Designing a minibinder against a bacterial lipoprotein

Target lipoprotein: MNRWLKPLAAVAMSAGLLTACATPNASVEIQGEVWFKERIALPPQAVLSVQIQDVSKMDAPAVVLAAFERDDVTTPAPFGFVIPRDQFEAGHTYSVGAKITLDGKLMFINTQSYPIDLGDSAPISVLVQRVGG

Starting minibinder: GPNGGGPLVLTISPESEEDIVRVLRRYFLRDLAERLPESMQTEEGFDRILRRLIRRLRRAVRRAPGRKSLTFSQEEVREALEEVIEEEIAEAAQ

Every structure and outcome here is a computed prediction, with nothing measured at the bench.

Q: The first step is G6M/L10F/S16A/I20N. The binder's loop residue Gly6 grazes the target's Pro78 and Phe79, and its strand residue Leu10 rests on target Val82. In its first helix, Ser16 brushes target Pro84, and Ile20 brushes target Ser27 and Val82. Is this variant a stronger binder?

A: No, it is predicted to be weaker. Met6 meets target Gln31 and Phe79, Phe10 stays on Val82, Ala16 reaches Asp86 and Asn20 skims Pro84. The binder shifts, gaining contacts through Leu8 and Ser13 but losing Arg26's salt bridge to target Glu29 and Ser69's hydrogen bond to target Gln87. Those losses may outweigh the gains, though no single mutation can be blamed.

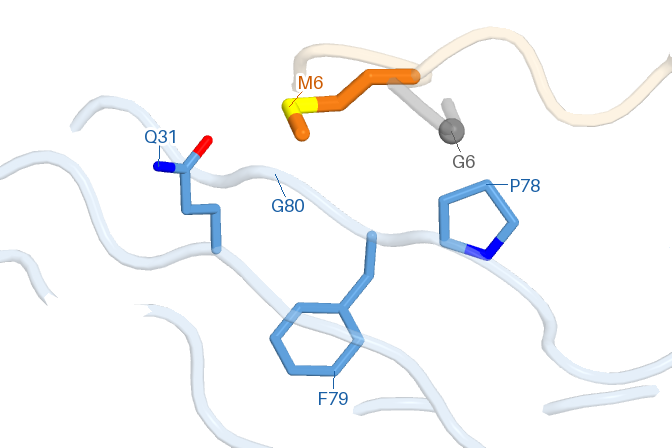
G6M near target Gln31, Pro78, Phe79 and Gly80, with the old side chain gray, the new one orange and target residues blue. In every panel, a dashed line is a polar contact in that particular model; the discussion ignores those that don't recur across predictions.

Q: Binder Glu15, in the first helix, has no lasting target contact. Should E15L go into the affinity-maturation round?

A: No; it seems to undermine predicted binding badly. No reliable bound arrangement emerges, and the contacts do not explain why.

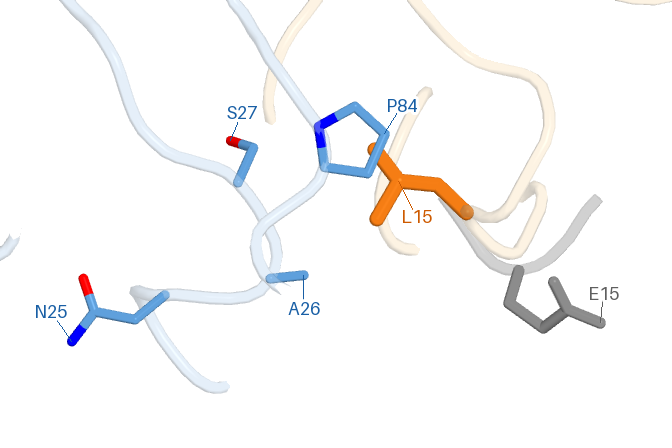
E15L with target Asn25, Ala26, Ser27 and Pro84.

Q: Leu8, on the binder's first strand, lightly touches target Gly80 and Val82. Suppose L8Y were present. Would the binder become poorer?

A: Yes, much poorer in the prediction. Tyr8 lies against Gly80, but the bulky ring may fit badly beside the paired binder and target strands.

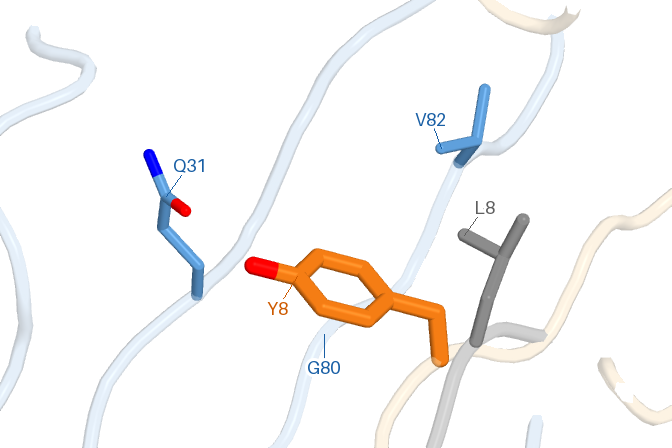
L8Y with target Gln31, Gly80 and Val82.

Q: Arg26, in the binder's first helix, forms a salt bridge with target Glu29. Should R26Q be considered a gain-of-binding variant?

A: No, it is expected to lose binding. Gln26 makes no stable contact, probably because a shorter, neutral side chain cannot replace the charge pair.

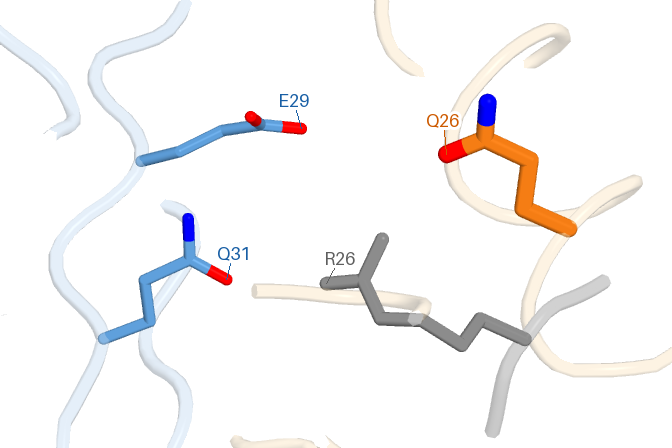
R26Q with target Glu29 and Gln31.

Q: Binder Gly5 skims target Pro78, Gly6 skims Pro78 and Phe79, Glu15 has no regular partner, and Arg26 pairs with target Glu29. True or false: compared with the best design so far, G5K/G6V/E15N/R26Y changes binding very little.

A: False; predicted binding deteriorates sharply, and the binder cannot be placed with confidence. Removing the salt bridge's arginine may contribute, but the mutations' effects cannot be separated.

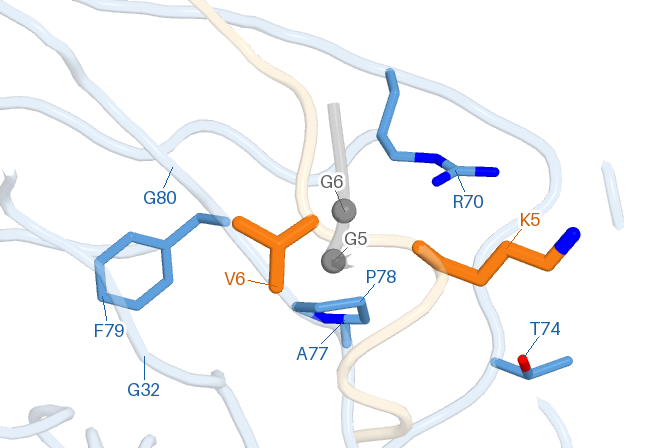
G6V and G5K laid onto the earlier design's pose, near target Arg70, Pro78, Phe79 and Gly80.

Q: Asp19, in the binder's first helix, just reaches target Ala26 and Ser27. True or false: D19Y strengthens binding.

A: False; modelled binding gets far weaker, with no dependable placement. This site may need a small polar group that a large aromatic ring cannot replace.

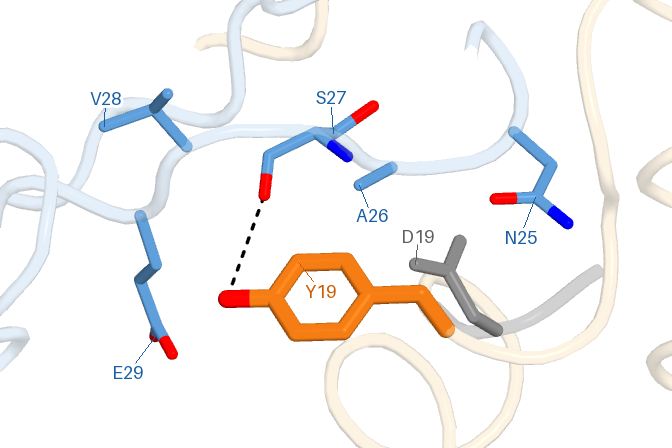
D19Y with target residues Asn25 through Glu29.

Q: The binder's loop residue Gly5 sits at the edge of target Pro78. Is the G5Q variant a stronger binder?

A: No, it is predicted to bind about as well, and the mutation is not kept. Gln5 makes the same glancing contact, suggesting that the added side chain has little to do.

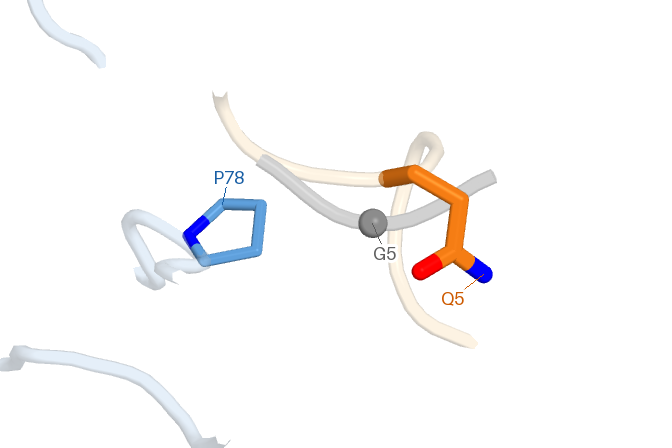
G5Q beside target Pro78.

Q: Binder Val9 nestles against target Phe68 and Phe81, while its strand backbone hydrogen-bonds to target Gly80 and Val82. Should V9Y go into the affinity-maturation round?

A: No; predicted binding suffers greatly, and no convincing complex forms. Valine suits a strand and seems to fit these rings, whereas tyrosine may crowd them and pry the backbones apart.

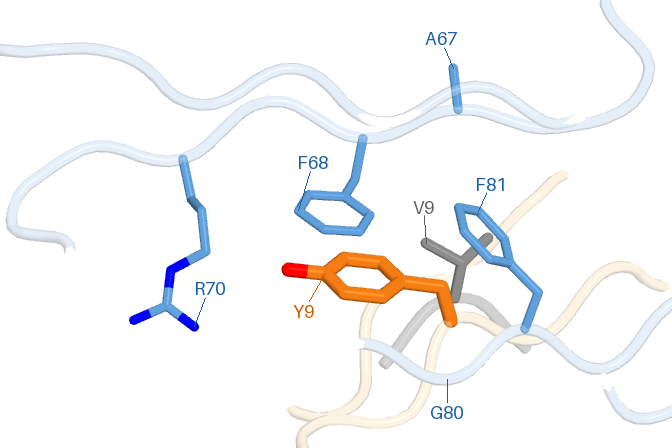
V9Y with target Phe68, Arg70, Gly80 and Phe81.

Q: Arg58, in the binder's second helix, makes no persistent target contact. Suppose R58I were present. Would the binder become poorer?

A: No, it is predicted to be better, and it replaces the starting sequence as the best design so far. Ile58 also stays off the target, and the only addition is an unpromising approach of binder Glu15 to the like-charged target Asp86. The contacts do not explain the gain, which might arise within the binder's own fold.

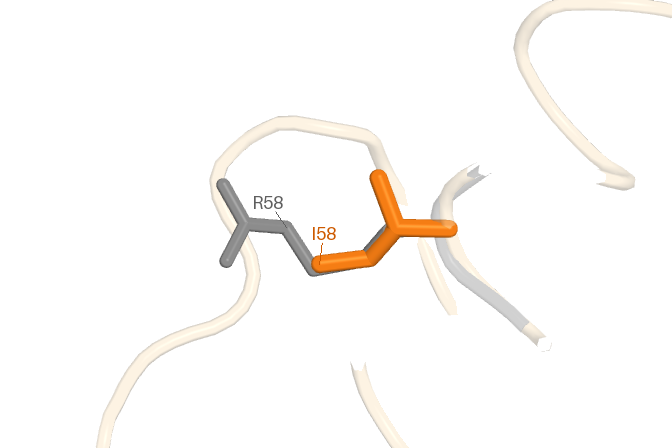
R58I, with no target residue close enough to draw.

Q: In the best design so far, Ser16 of the first helix has no consistent target partner. Should S16M be considered a gain-of-binding variant?

A: Yes, it gains predicted binding and is carried forward. Met16 settles against target Ala26, Ser27 and Pro84, and binder Ser13 now meets Pro84 too. The long, flexible, nonpolar side chain probably fills a space that serine leaves open.

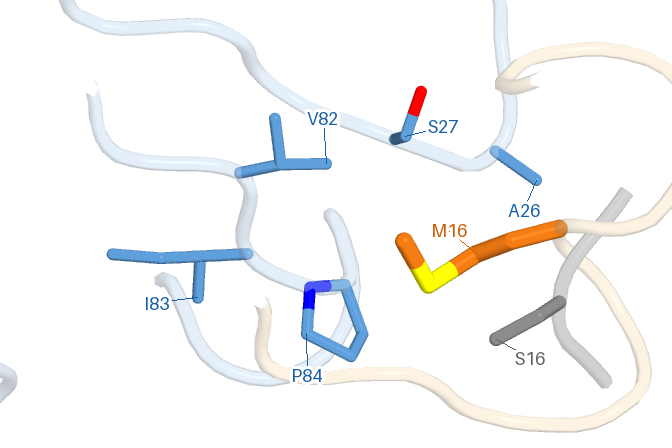
S16M with target Ala26, Ser27, Val82, Ile83 and Pro84.

Q: The binder's strand residue Thr11 makes a backbone hydrogen bond to target Val82 and leans on Pro84. True or false: T11V changes binding very little.

A: False; computed binding deteriorates, so Thr11 stays at this step. Val11 keeps both interactions and adds target Ile83, which leaves the decline unexplained.

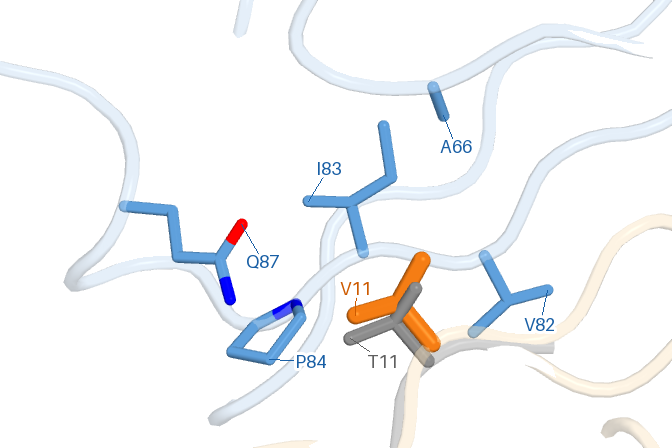
T11V with target Val82, Ile83, Pro84 and Gln87.

Q: Binder Thr11 engages target Val82 and Pro84, loop residue Ser13 rests on Pro84, and Glu75 and Glu76 in the third helix have no firm target contact. True or false: T11V/S13N/E75D/E76D strengthens binding.

A: True, predicted binding improves, and all four mutations join the best design so far. Val11 again adds target Ile83, Asn13 stays on Pro84, and neither aspartate engages the target. Since T11V alone does worse, the benefit presumably depends on one or more of its companions.

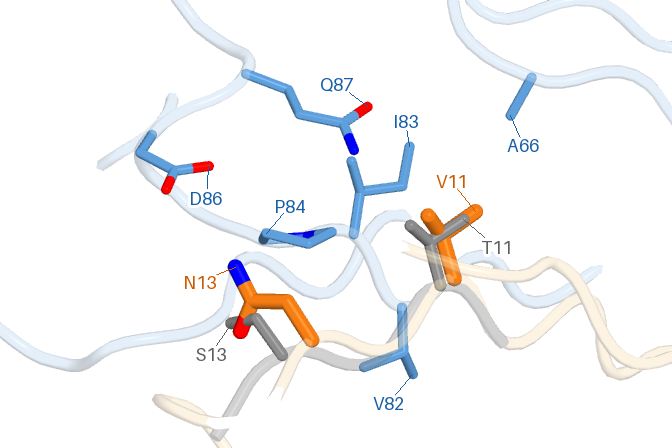
T11V and S13N with target Val82, Ile83, Pro84, Asp86 and Gln87.

Q: Binder Glu15 now lies close to target Asp86, another negative charge. Is the E15Y variant a stronger binder?

A: No, it is predicted to be weaker. Tyr15 grazes target Ala26 and binder Pro2 reaches target Arg70, but Met16 loses its hold on Ala26. As leucine also fails here, glutamate may help support the start of the helix despite the nearby charge.

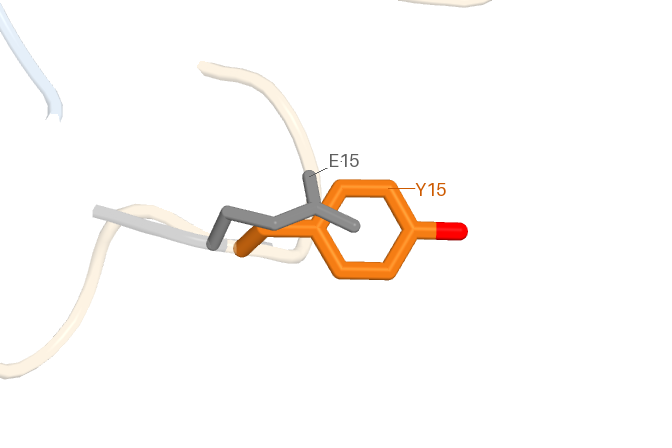
E15Y, with no target residue close enough to draw.

Q: Binder Asp19 now sits against target Asn25 and Ala26, hydrogen-bonding to the backbone of Ala26 and Ser27 and to the Ser27 side chain. Should D19A go into the affinity-maturation round?

A: No; it seems to undermine predicted binding severely. Ala19 keeps only the Ala26 contact, which Met16 loses. With both small alanine and large tyrosine failing, the carboxylate's hydrogen bonds are probably what matters.

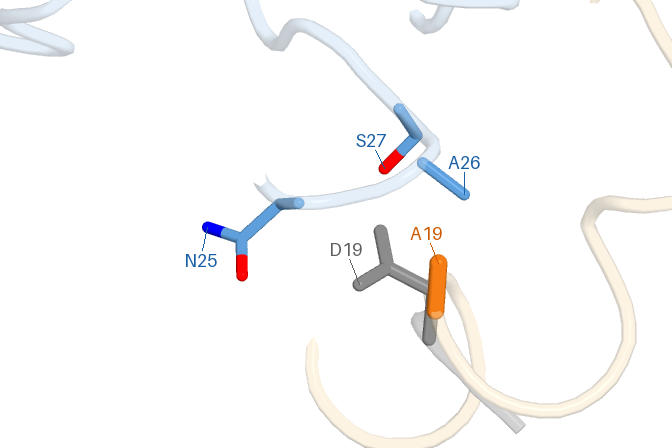
D19A with target Asn25, Ala26 and Ser27.

Q: The binder's loop residue Pro7 lies on target Pro78 and Phe79 and makes a backbone hydrogen bond to Gly80. Binder Leu8 brushes target Gly80 and Val82, Asp19 bonds to Ala26 and Ser27, and Arg26 pairs with Glu29. Suppose P7E/L8I/D19S/R26L were present. Would the binder become poorer?

A: Yes, far poorer in the prediction, with no trustworthy bound position. Removing both charged anchors is a plausible cause, although the other mutations may share the blame.

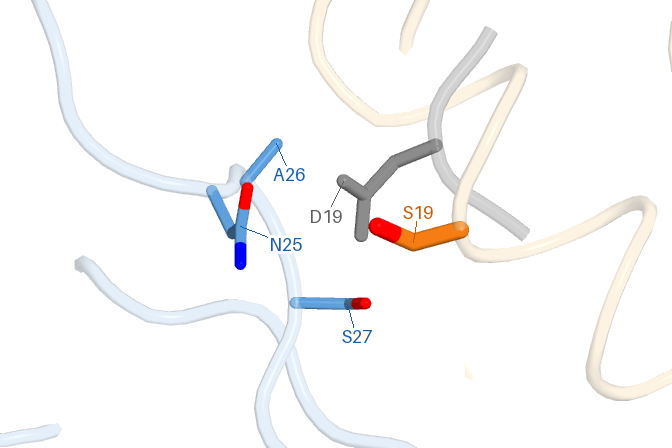
D19S laid onto the earlier design's pose, with target Asn25, Ala26 and Ser27.

Q: The binder's loop residue Gly6 now has only a faint contact with target Arg70. Should G6A be considered a gain-of-binding variant?

A: No, it loses a great deal of predicted binding. Ala6 meets target Pro78 and binder Tyr27 hydrogen-bonds to target Glu29, but binder Val23 leaves Glu29. Every variant replacing Gly6 does worse, so the loop may need glycine's backbone freedom.

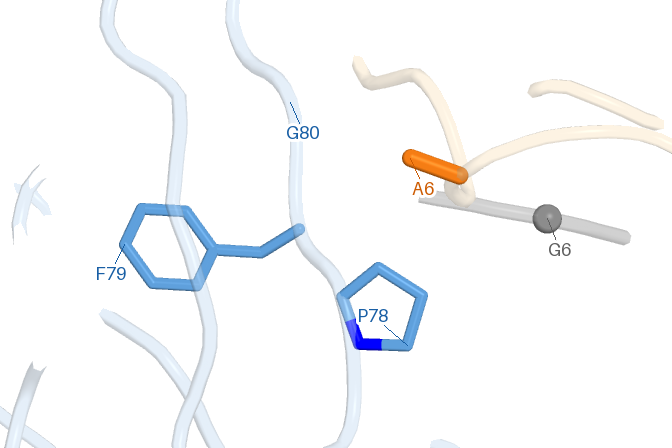
G6A with the old binder laid onto the new pose, near target Pro78, Phe79 and Gly80.

The best design overall carries T11V/S13N/S16M/R58I/E75D/E76D. It has a confidently modelled interface and is predicted to bind far better than the start.

Final minibinder: GPNGGGPLVLVINPEMEEDIVRVLRRYFLRDLAERLPESMQTEEGFDRILRRLIRRLIRAVRRAPGRKSLTFSQDDVREALEEVIEEEIAEAAQ

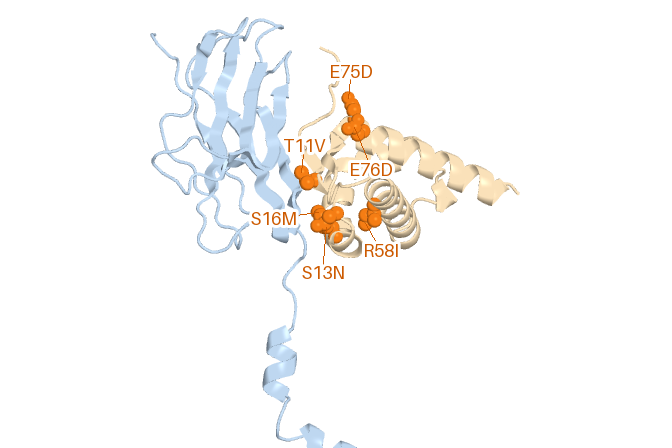
The whole final complex, with the target pale blue, the binder pale orange and side chains that differ from the start as orange spheres.

The predictions favor a binder strand that pairs with the target's Gly80 to Val82 stretch through the backbone of Pro7, Val9 and Val11. Compact nonpolar side chains suit it, with Pro7 on target Pro78 and Phe79, Val9 on Phe68 and Phe81, and Leu10 on Val82. Valine at position 11 is favored only alongside its companion mutations.

On the binder's first helix, they favor a long nonpolar Met16 between target Ala26 and Pro84, a hydrogen-bonding Asp19 at Ala26 and Ser27, and a positive Arg26 opposite Glu29. Binder Val23 on target Glu29, Asn13 on Pro84 and Ser69's hydrogen bond to Gln87 round out the interface, while Ile58 seems to help indirectly. The predictions discourage tyrosine at binder positions 8 and 9, replacing Gly6 or Glu15, and giving up either Asp19 or Arg26.